Researcher: The target is an acyl-CoA thioesterase from Eubacteriales: MEVKTQKDSYTVMTELVLSSHVNGSGRLFGGQLMSWMDIAGAICAKRHANCEVVTASAHQLEFFNPALPNDIIIITAEIYNVGRTSMKVHVNVSVEEYGKDRNKTIKTCSAVFVYVAIDKDGIKHQVPKLRLEDGTVLGKSE

The starting nanobody, numbered sequentially along its chain, is: EVQLVESGGGLVQAGGSLRLSCVASGITISDSVLAWYRQPPGNERDWVATIIGESTDYADSVKGRFTVSRDNAKNTLYLQMNSLEPEDTATYYCWDIFNKIWGQGTLVTVSS

In silico complex, binder last:
């Protein structure tokens, strides 16, 4: 039985906000941001499942701060729960704060995406169990 | 150092209620992504609920019966459990998704 860790699938994307990505108020379109978040989550889920995945849902979406043109955004995706064929991925978005010290980020958005693994015929496929850092194993065999 | 401490578990009759607490230190709970899990005796640990910002989500088996909330002034996460069933018997853990820290757990036993 295959068991994977969170590090095996952890995903970081970095994007630059362009003028083509913003709305009339000069802020990043929520739809564009959701698209990037889903891509990051899907990559994380594919890395865990080692097969094709489909987005089943996105929820617990919270917007904290806007992103502006020329901001550098950092999108992280981390699996935190698995079922038999499903994977819950927490996706976090932050903006790198410009300045002399670049260690600070500003929390922008957070959501949970659920992915389901499928085989080449579109049939749900069992995913590996998830071992957390403390040794706890999540996931269902059936 | 980040620390989570659960409390409020105990023995309760079916149909009863309990409120679990998870007191956090070393983090600001209002900015955290926190979850409740439970581990029935002899079984695997199962997800129960997640709170992100003001948004909550629940496992199907507990929807309508359990409510997660927090008190930012006390830096405490709560799980209100109503209409308890024997199948809810488990050790309940709170989990900080970012810091990957579990609490020690608190045992809930639901008797008929």
């Amino acid at each position: 039985m295959e068991v994977k860790t969170q590090k095996d699938s952890y995903t970081v994307m970095t994007e630059l906000v362009l003028s083509s990505h913003v709305n009339g108020s000069g802020r990043l379109f929520g739809g564009q941001l959701m698209s990037w978040m889903d891509i990051a989550g899907a990559i994380c889920a594919k890395r865990h499942a080692n097969c094709e995945v489909v987005t089943a849902s996105a929820h617990q979406l919270e917007f904290f701060n806007p992103a502006l043109p020329n901001d550098i955004i950092i999108i992280t995706a981390e699996i935190y729960n698995v079922g038999r064929t499903s994977m819950k991925v927490h996706v976090n978005v932050s903006v790198e704060e410009y300045g002399k010290d670049r260690n600070k980020t500003i929390k922008t958005c957070s959501a949970v995406f659920v992915y389901v693994a499928i085989d080449k015929d579109g049939i749900k496929h069992q995913v590996p169990k998830l071992r957390l850092e403390d040794g706890t194993v999540l996931g269902k065999s059936e | 150092e980040v620390q989570l401490v659960e409390s409020g578990g105990g023995l309760v009759q079916a149909g009863g209620s309990l409120r679990l607490s998870c007191v956090a230190s070393g983090i600001t709970i209002s900015d955290s992504v926190l979850a409740w899990y439970r581990q029935p005796p002899g079984n695997e640990r199962d997800w129960v609920a997640t709170i992100i910002g003001e948004s909550t989500d629940y496992a199907d088996s507990v929807k309508g019966r359990f409510t997660v909330s927090r008190d930012n002034a006390k830096n405490t996460l709560y799980l209100q459990m109503n209409s308890l069933e024997p199948e809810d018997t488990a050790t309940y853990y709170c989990w900080d998704i970012f810091n990957k820290i579990w609490g020690q757990g608190t045992l809930v036993t639901v008797s008929s």

Modeller: All structures and binding effects here are computed, not measured.

Researcher: Would asparagine in place of the binder's Asp31, in CDR1, make a better design?

Modeller: Probably not; it looks unchanged. A backbone hydrogen bond to target Lys107 fades, while binder Trp95 gains contact with target Tyr80. Asp31 stays.

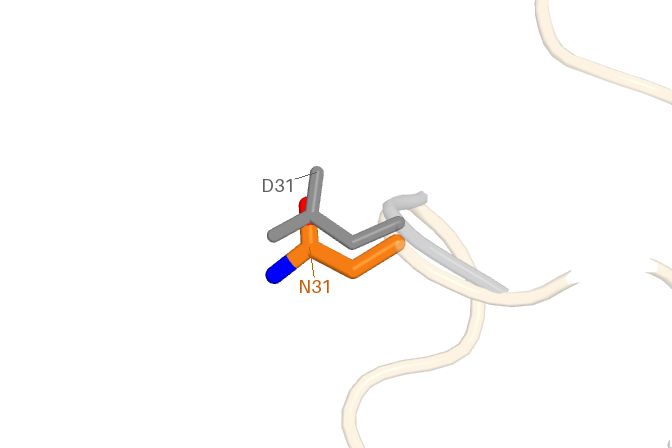
Asn31 replacing aspartate, with no target residue near enough to draw; close-ups show old side chains gray, new ones orange and target residues blue. The close-ups each come from a single predicted structure, whose polar contacts are dashed; the text follows the consensus of the predictions, so the two can differ.

Researcher: Do tyrosine in place of Ser55 (CDR2) and asparagine in place of Phe98 (CDR3) destabilize the association?

Modeller: No, the predicted association becomes far more stable. Tyr55 trades serine's backbone hydrogen bonds to target Gln60 and Glu62 for packing against His59. Asn98 keeps contact with target His90 and hydrogen-bonds to Asn92, a polar partner suited to its amide. Either mutation could be responsible; both enter the working design.

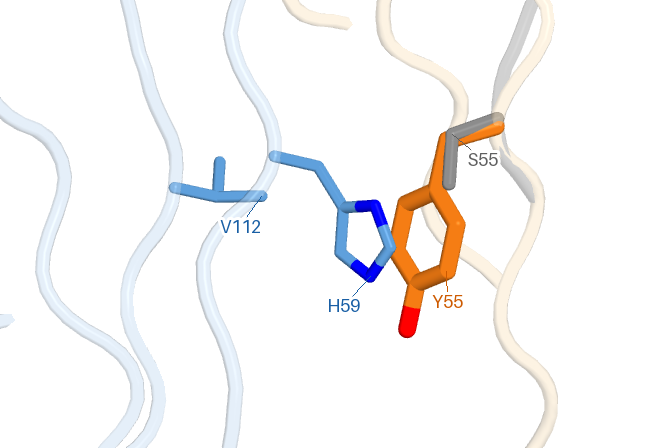
Tyr55 by target His59 and Val112, with the old binder overlaid on the new pose.

Researcher: Do glutamine in place of Asp57 (CDR2) and methionine in place of Trp95 (CDR3) weaken the interaction?

Modeller: Yes, greatly in the prediction, which finds no reliable pose. Neutral glutamine cannot keep the salt bridge to target Lys88, and methionine lacks the ring that lay against Tyr80. Both are dropped.

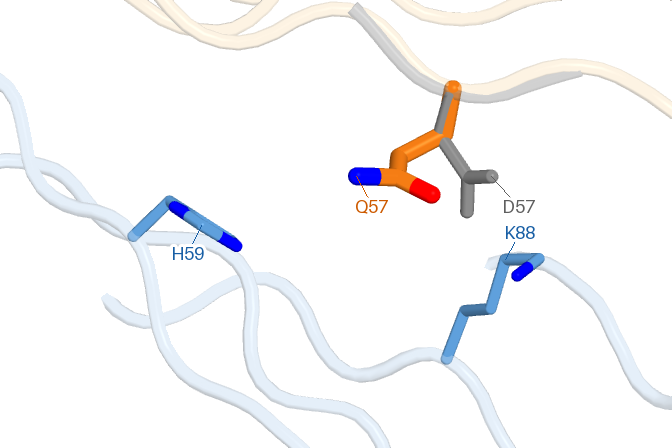
Gln57 near target His59 and Lys88, overlaid on the earlier pose.

Researcher: Estimate how glycine in place of Ser32, in CDR1, affects binding.

Modeller: It likely maintains it. Both residues only graze target Leu61, so there is little to lose. Serine stays.

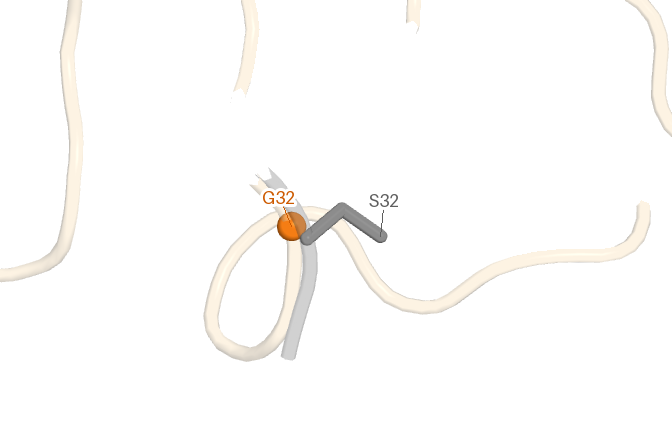
Gly32 replacing serine, with no target residue near enough to draw.

Researcher: Which way would phenylalanine in place of Asp31 and leucine in place of Lys100 (CDR3) move binding?

Modeller: Sharply downward, with no dependable pose predicted. Asp31 rested against target Phe63, and Lys100 formed salt bridges with Glu78 and Glu133. Leaving those acids without their positive partner may be costly, though Phe31 could contribute.

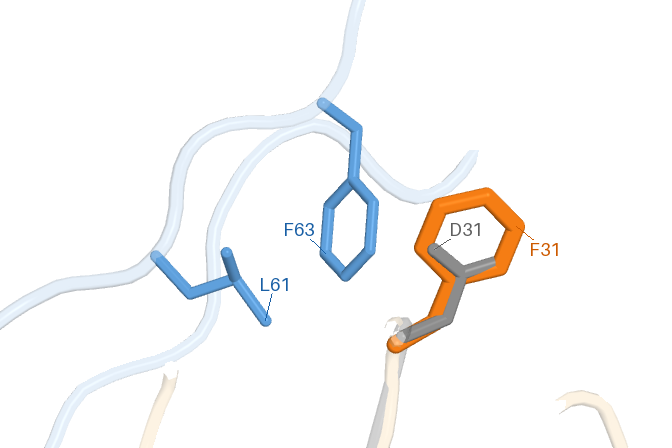
Phe31 near target Leu61 and Phe63, overlaid on the earlier pose.

Researcher: Do glutamate in place of Tyr55 and phenylalanine in place of Asn98 reduce affinity?

Modeller: Yes, predicted affinity falls steeply. Glu55 hardly reaches target His59, where the tyrosine ring packed. Phe98 meets target Leu61 and His90 but cannot hydrogen-bond to Asn92. Tyr55 and Asn98 remain.

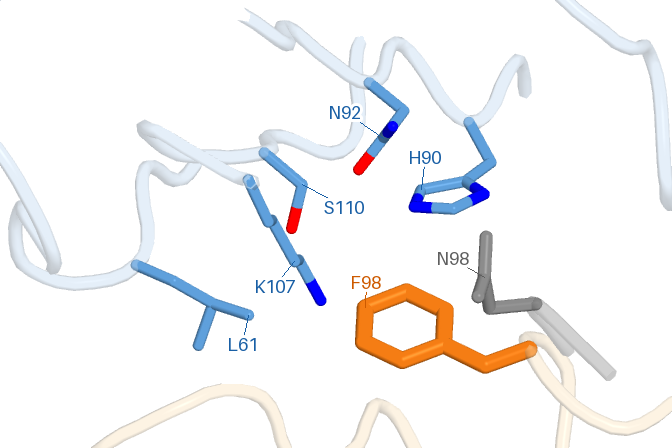
Phe98 among target Leu61, His90 and Asn92.

Researcher: Would glutamate in place of Asp31 and phenylalanine in place of Thr50 (CDR2) make the binder better?

Modeller: Probably not; it looks worse. Glu31 loses target Phe63. Phe50 packs against target Lys88 and Val112 but forfeits threonine's hydrogen bond to Tyr80. Binder Asp57 also loses its salt bridge, perhaps disturbed by the bulky ring.

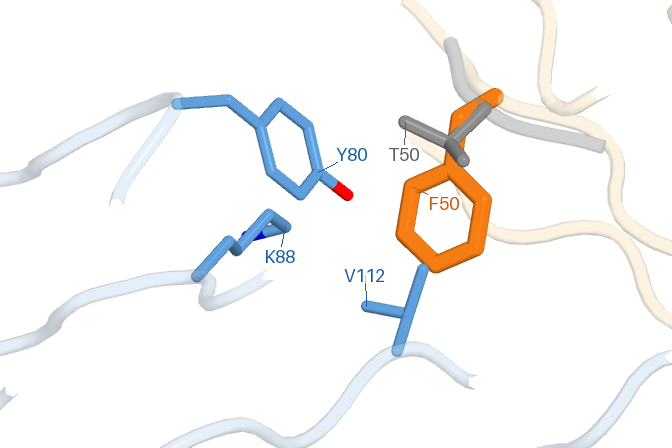
Phe50 among target Tyr80, Lys88 and Val112.

Researcher: Do isoleucine in place of Trp95 and serine in place of Ile97, both in CDR3, make the association less stable?

Modeller: Yes, much less stable in the model. Both positions lose target Tyr80, position 97 also loses His90, and the pose shifts. The smaller side chains apparently leave these rings poorly covered.

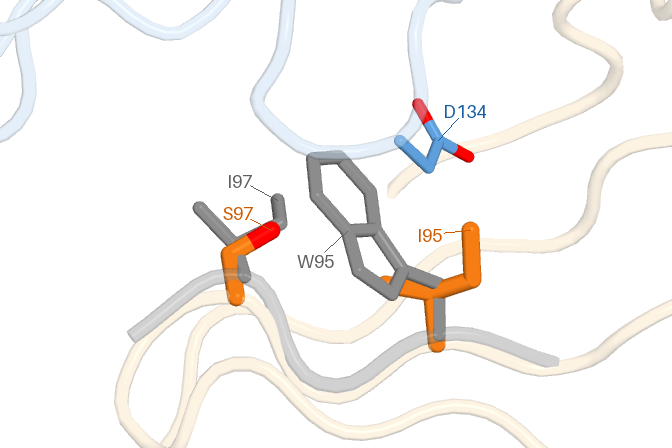
Ile95 and Ser97 with target Asp134, the old binder overlaid on the new pose.

Researcher: Do leucine in place of Ser32 and leucine in place of Ile52 (CDR2) weaken the interaction?

Modeller: No, the predicted interaction tightens. Leu32 makes no lasting contact. Like isoleucine, Leu52 packs against target Gln60, Leu61, Ala111 and Val112, but it exchanges His59 for Ser110. Binder Val33 also gains target Val112. Leucine's branching may fit these strands better, although neither mutation is isolated. Both join the working design.

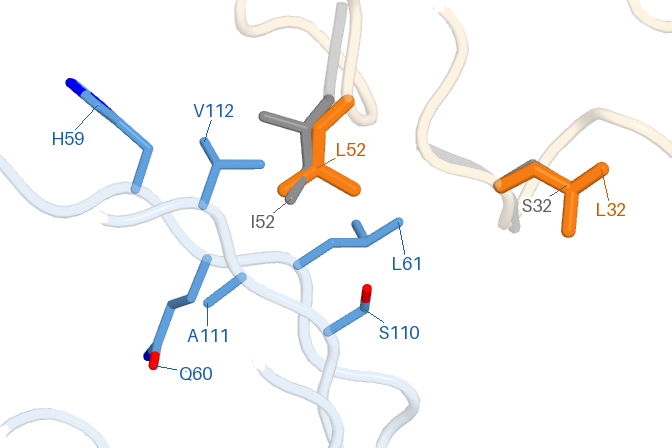
Leu52 and Leu32, with target Gln60, Leu61 and Ser110 to Val112.

Researcher: Estimate the effect of aspartate in place of Leu52.

Modeller: It likely impairs binding severely. A hydrogen bond to target His59 replaces all of leucine's packing. This largely nonpolar patch probably offers a charged group little compensation for shedding water.

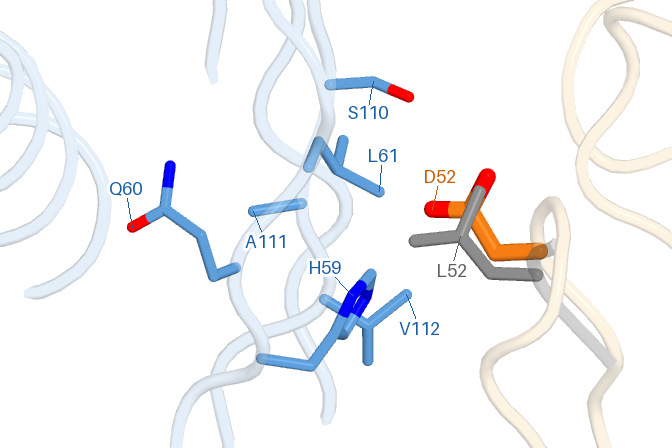
Asp52 by target His59, Leu61 and Val112.

Researcher: In what direction would isoleucine in place of Leu52 and tyrosine in place of Ile97 move binding?

Modeller: Far downward; no convincing pose is predicted. Earlier designs accommodated Ile52, so I suspect tyrosine is too large for the spot Ile97 fills against target Tyr80 and His90.

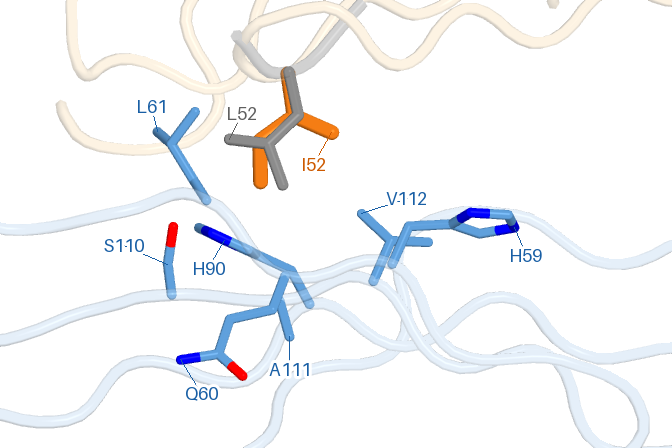
Ile52 near target Leu61, His90 and Val112.

Researcher: Do valine in place of Gly53 (CDR2) and phenylalanine in place of Asn98 reduce affinity?

Modeller: Yes, computed affinity drops substantially. Val53 packs against target Leu61, and Phe98 against His90 and Asn92, where the old residues now barely reach. Binder Asp46 loses a salt bridge to target Lys140, but the contacts don't clearly explain so large a decline.

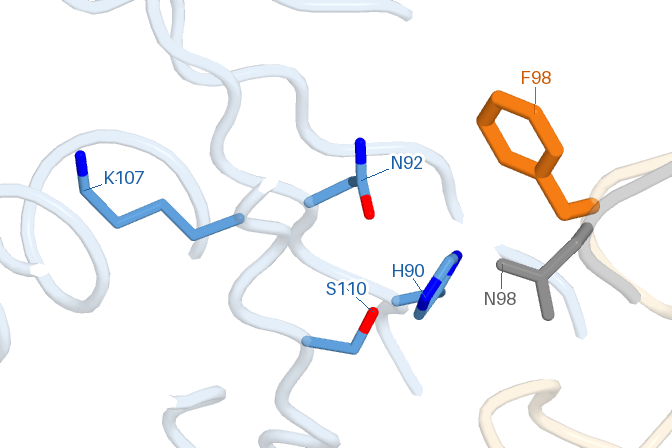
Phe98 near target His90, Asn92 and Lys107.

Researcher: Would valine in place of Ile97 make the binder better?

Modeller: Probably, yes. It touches the same target residues, Tyr80 and His90, so contacts don't explain the gain. Being one carbon smaller may ease a tight fit. The working design takes Val97.

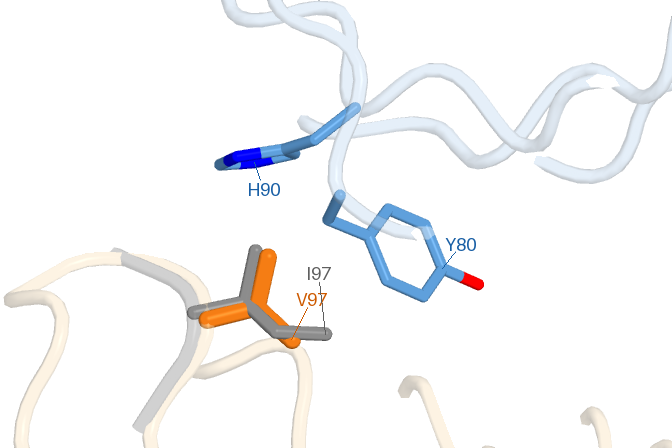
Val97 against target Tyr80 and His90.

Researcher: Do valine in place of Leu52 and isoleucine in place of Val97 destabilize the association?

Modeller: Yes, the modelled association is far less stable. The shorter Val52 touches target Leu61 and Val112 but loses Gln60, Ser110 and Ala111. Ile97 keeps its partners while undoing the previous gain, so both may contribute.

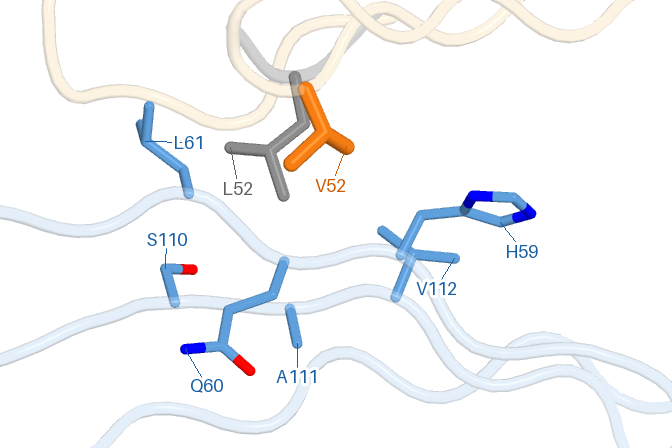
Val52 near target Leu61, Ala111 and Val112.

Researcher: Does proline in place of Thr50 weaken the interaction?

Modeller: Yes, the prediction is much weaker, without a trustworthy pose. Proline lacks a hydroxyl to hydrogen-bond with target Tyr80 and may distort the binder's strand.

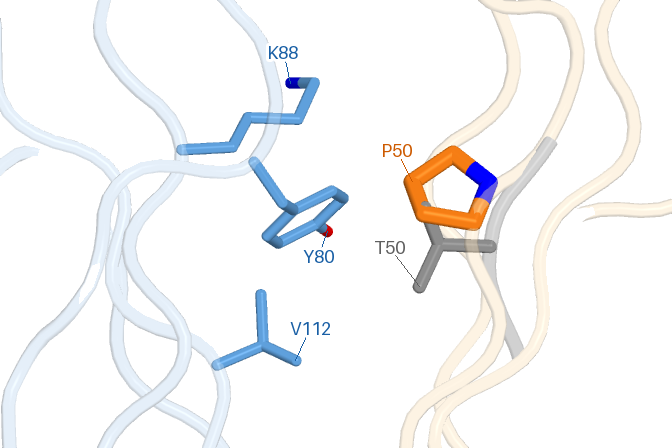
Pro50 near target Tyr80, Lys88 and Val112, overlaid on the earlier pose.

Researcher: Estimate what leucine in place of Tyr55 does to binding.

Modeller: It likely impairs it. Leucine still packs against target His59 and adds Gln60, but a flat aromatic ring may suit the histidine better. Tyr55 stays.

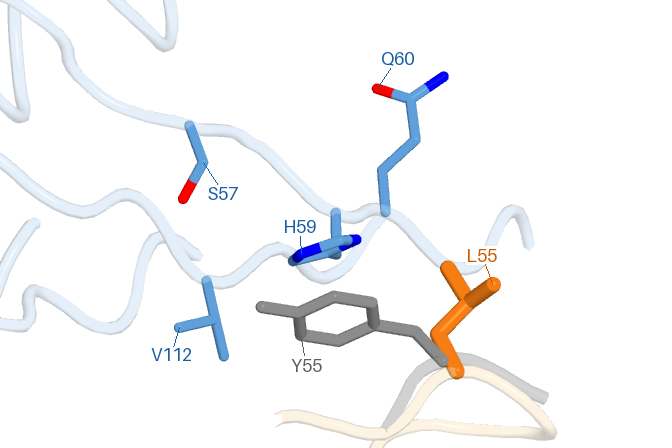
Leu55 beside target His59 and Gln60.

Researcher: Which way would methionine in place of Val33 (CDR1) and methionine in place of Leu52 move binding?

Modeller: Steeply downward, by prediction. Both keep their partners, with Met33 adding target Tyr80 and Met52 adding Val112. However, binder Thr50 loses its hydrogen bond to target Tyr80, and Asn98 loses His90. The longer chains may crowd their neighbours.

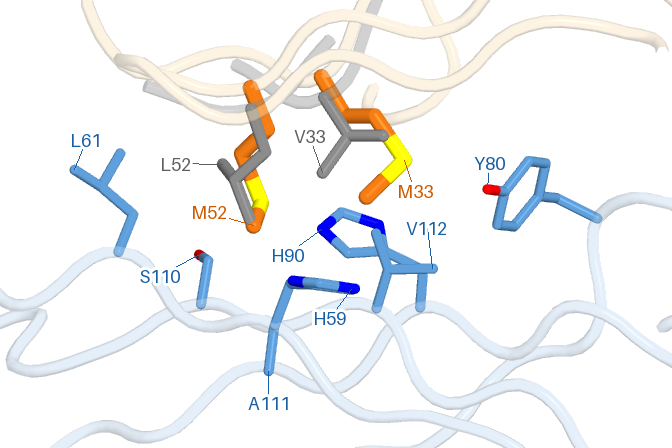
Met33 and Met52 among target Leu61, Tyr80, His90 and Val112.

Researcher: Do proline in place of Leu52 and isoleucine in place of Gly53 reduce affinity?

Modeller: Yes, expected affinity decreases greatly. Pro52 loses leucine's packing, while Ile53 reaches target Glu62. Binder Asp31, Val33 and Asn98 also lose contacts, suggesting that a stiffer CDR2 seats poorly.

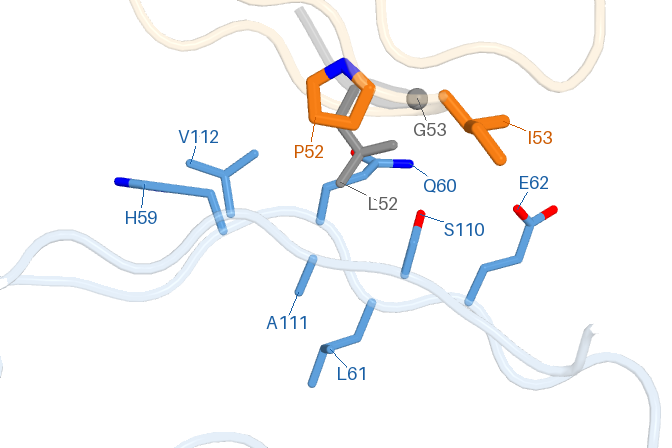
Pro52 and Ile53 near target Gln60, Leu61 and Glu62.

Researcher: Which design is best overall?

Modeller: The one carrying Leu32, Leu52, Tyr55, Val97 and Asn98, with a confident modelled interface and far better predicted binding than the start: EVQLVESGGGLVQAGGSLRLSCVASGITISDLVLAWYRQPPGNERDWVATILGEYTDYADSVKGRFTVSRDNAKNTLYLQMNSLEPEDTATYYCWDVNNKIWGQGTLVTVSS

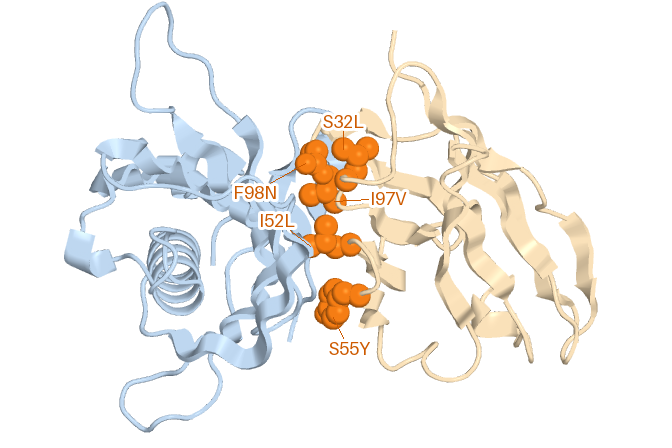
The final complex, target pale blue and binder pale orange, with side chains that differ from the start as orange spheres.

Researcher: What does this target want from a binder?

Modeller: The predictions favor closely fitted side chains on its strands: leucine at binder position 52 against target Leu61 and Ala111, an aromatic at 55 against His59, and compact valine at 97 against Tyr80 and His90. The best design also keeps Val33, Trp95 and Asn98 around those last two rings, though their separate contributions are untested.

Polar partners appear to matter too: binder Thr50 for target Tyr80, Asp57 for Lys88, and Lys100 for Glu78 and Glu133. Framework Tyr37, Glu44, Trp47 and Trp102 extend the modelled interface.

The predictions disfavor aspartate at 52 and proline at 50 and, on evidence from paired mutations, removing salt bridges or adding bulk at 33, 50, 53 or 97. Extra contacts alone do not ensure better predicted binding.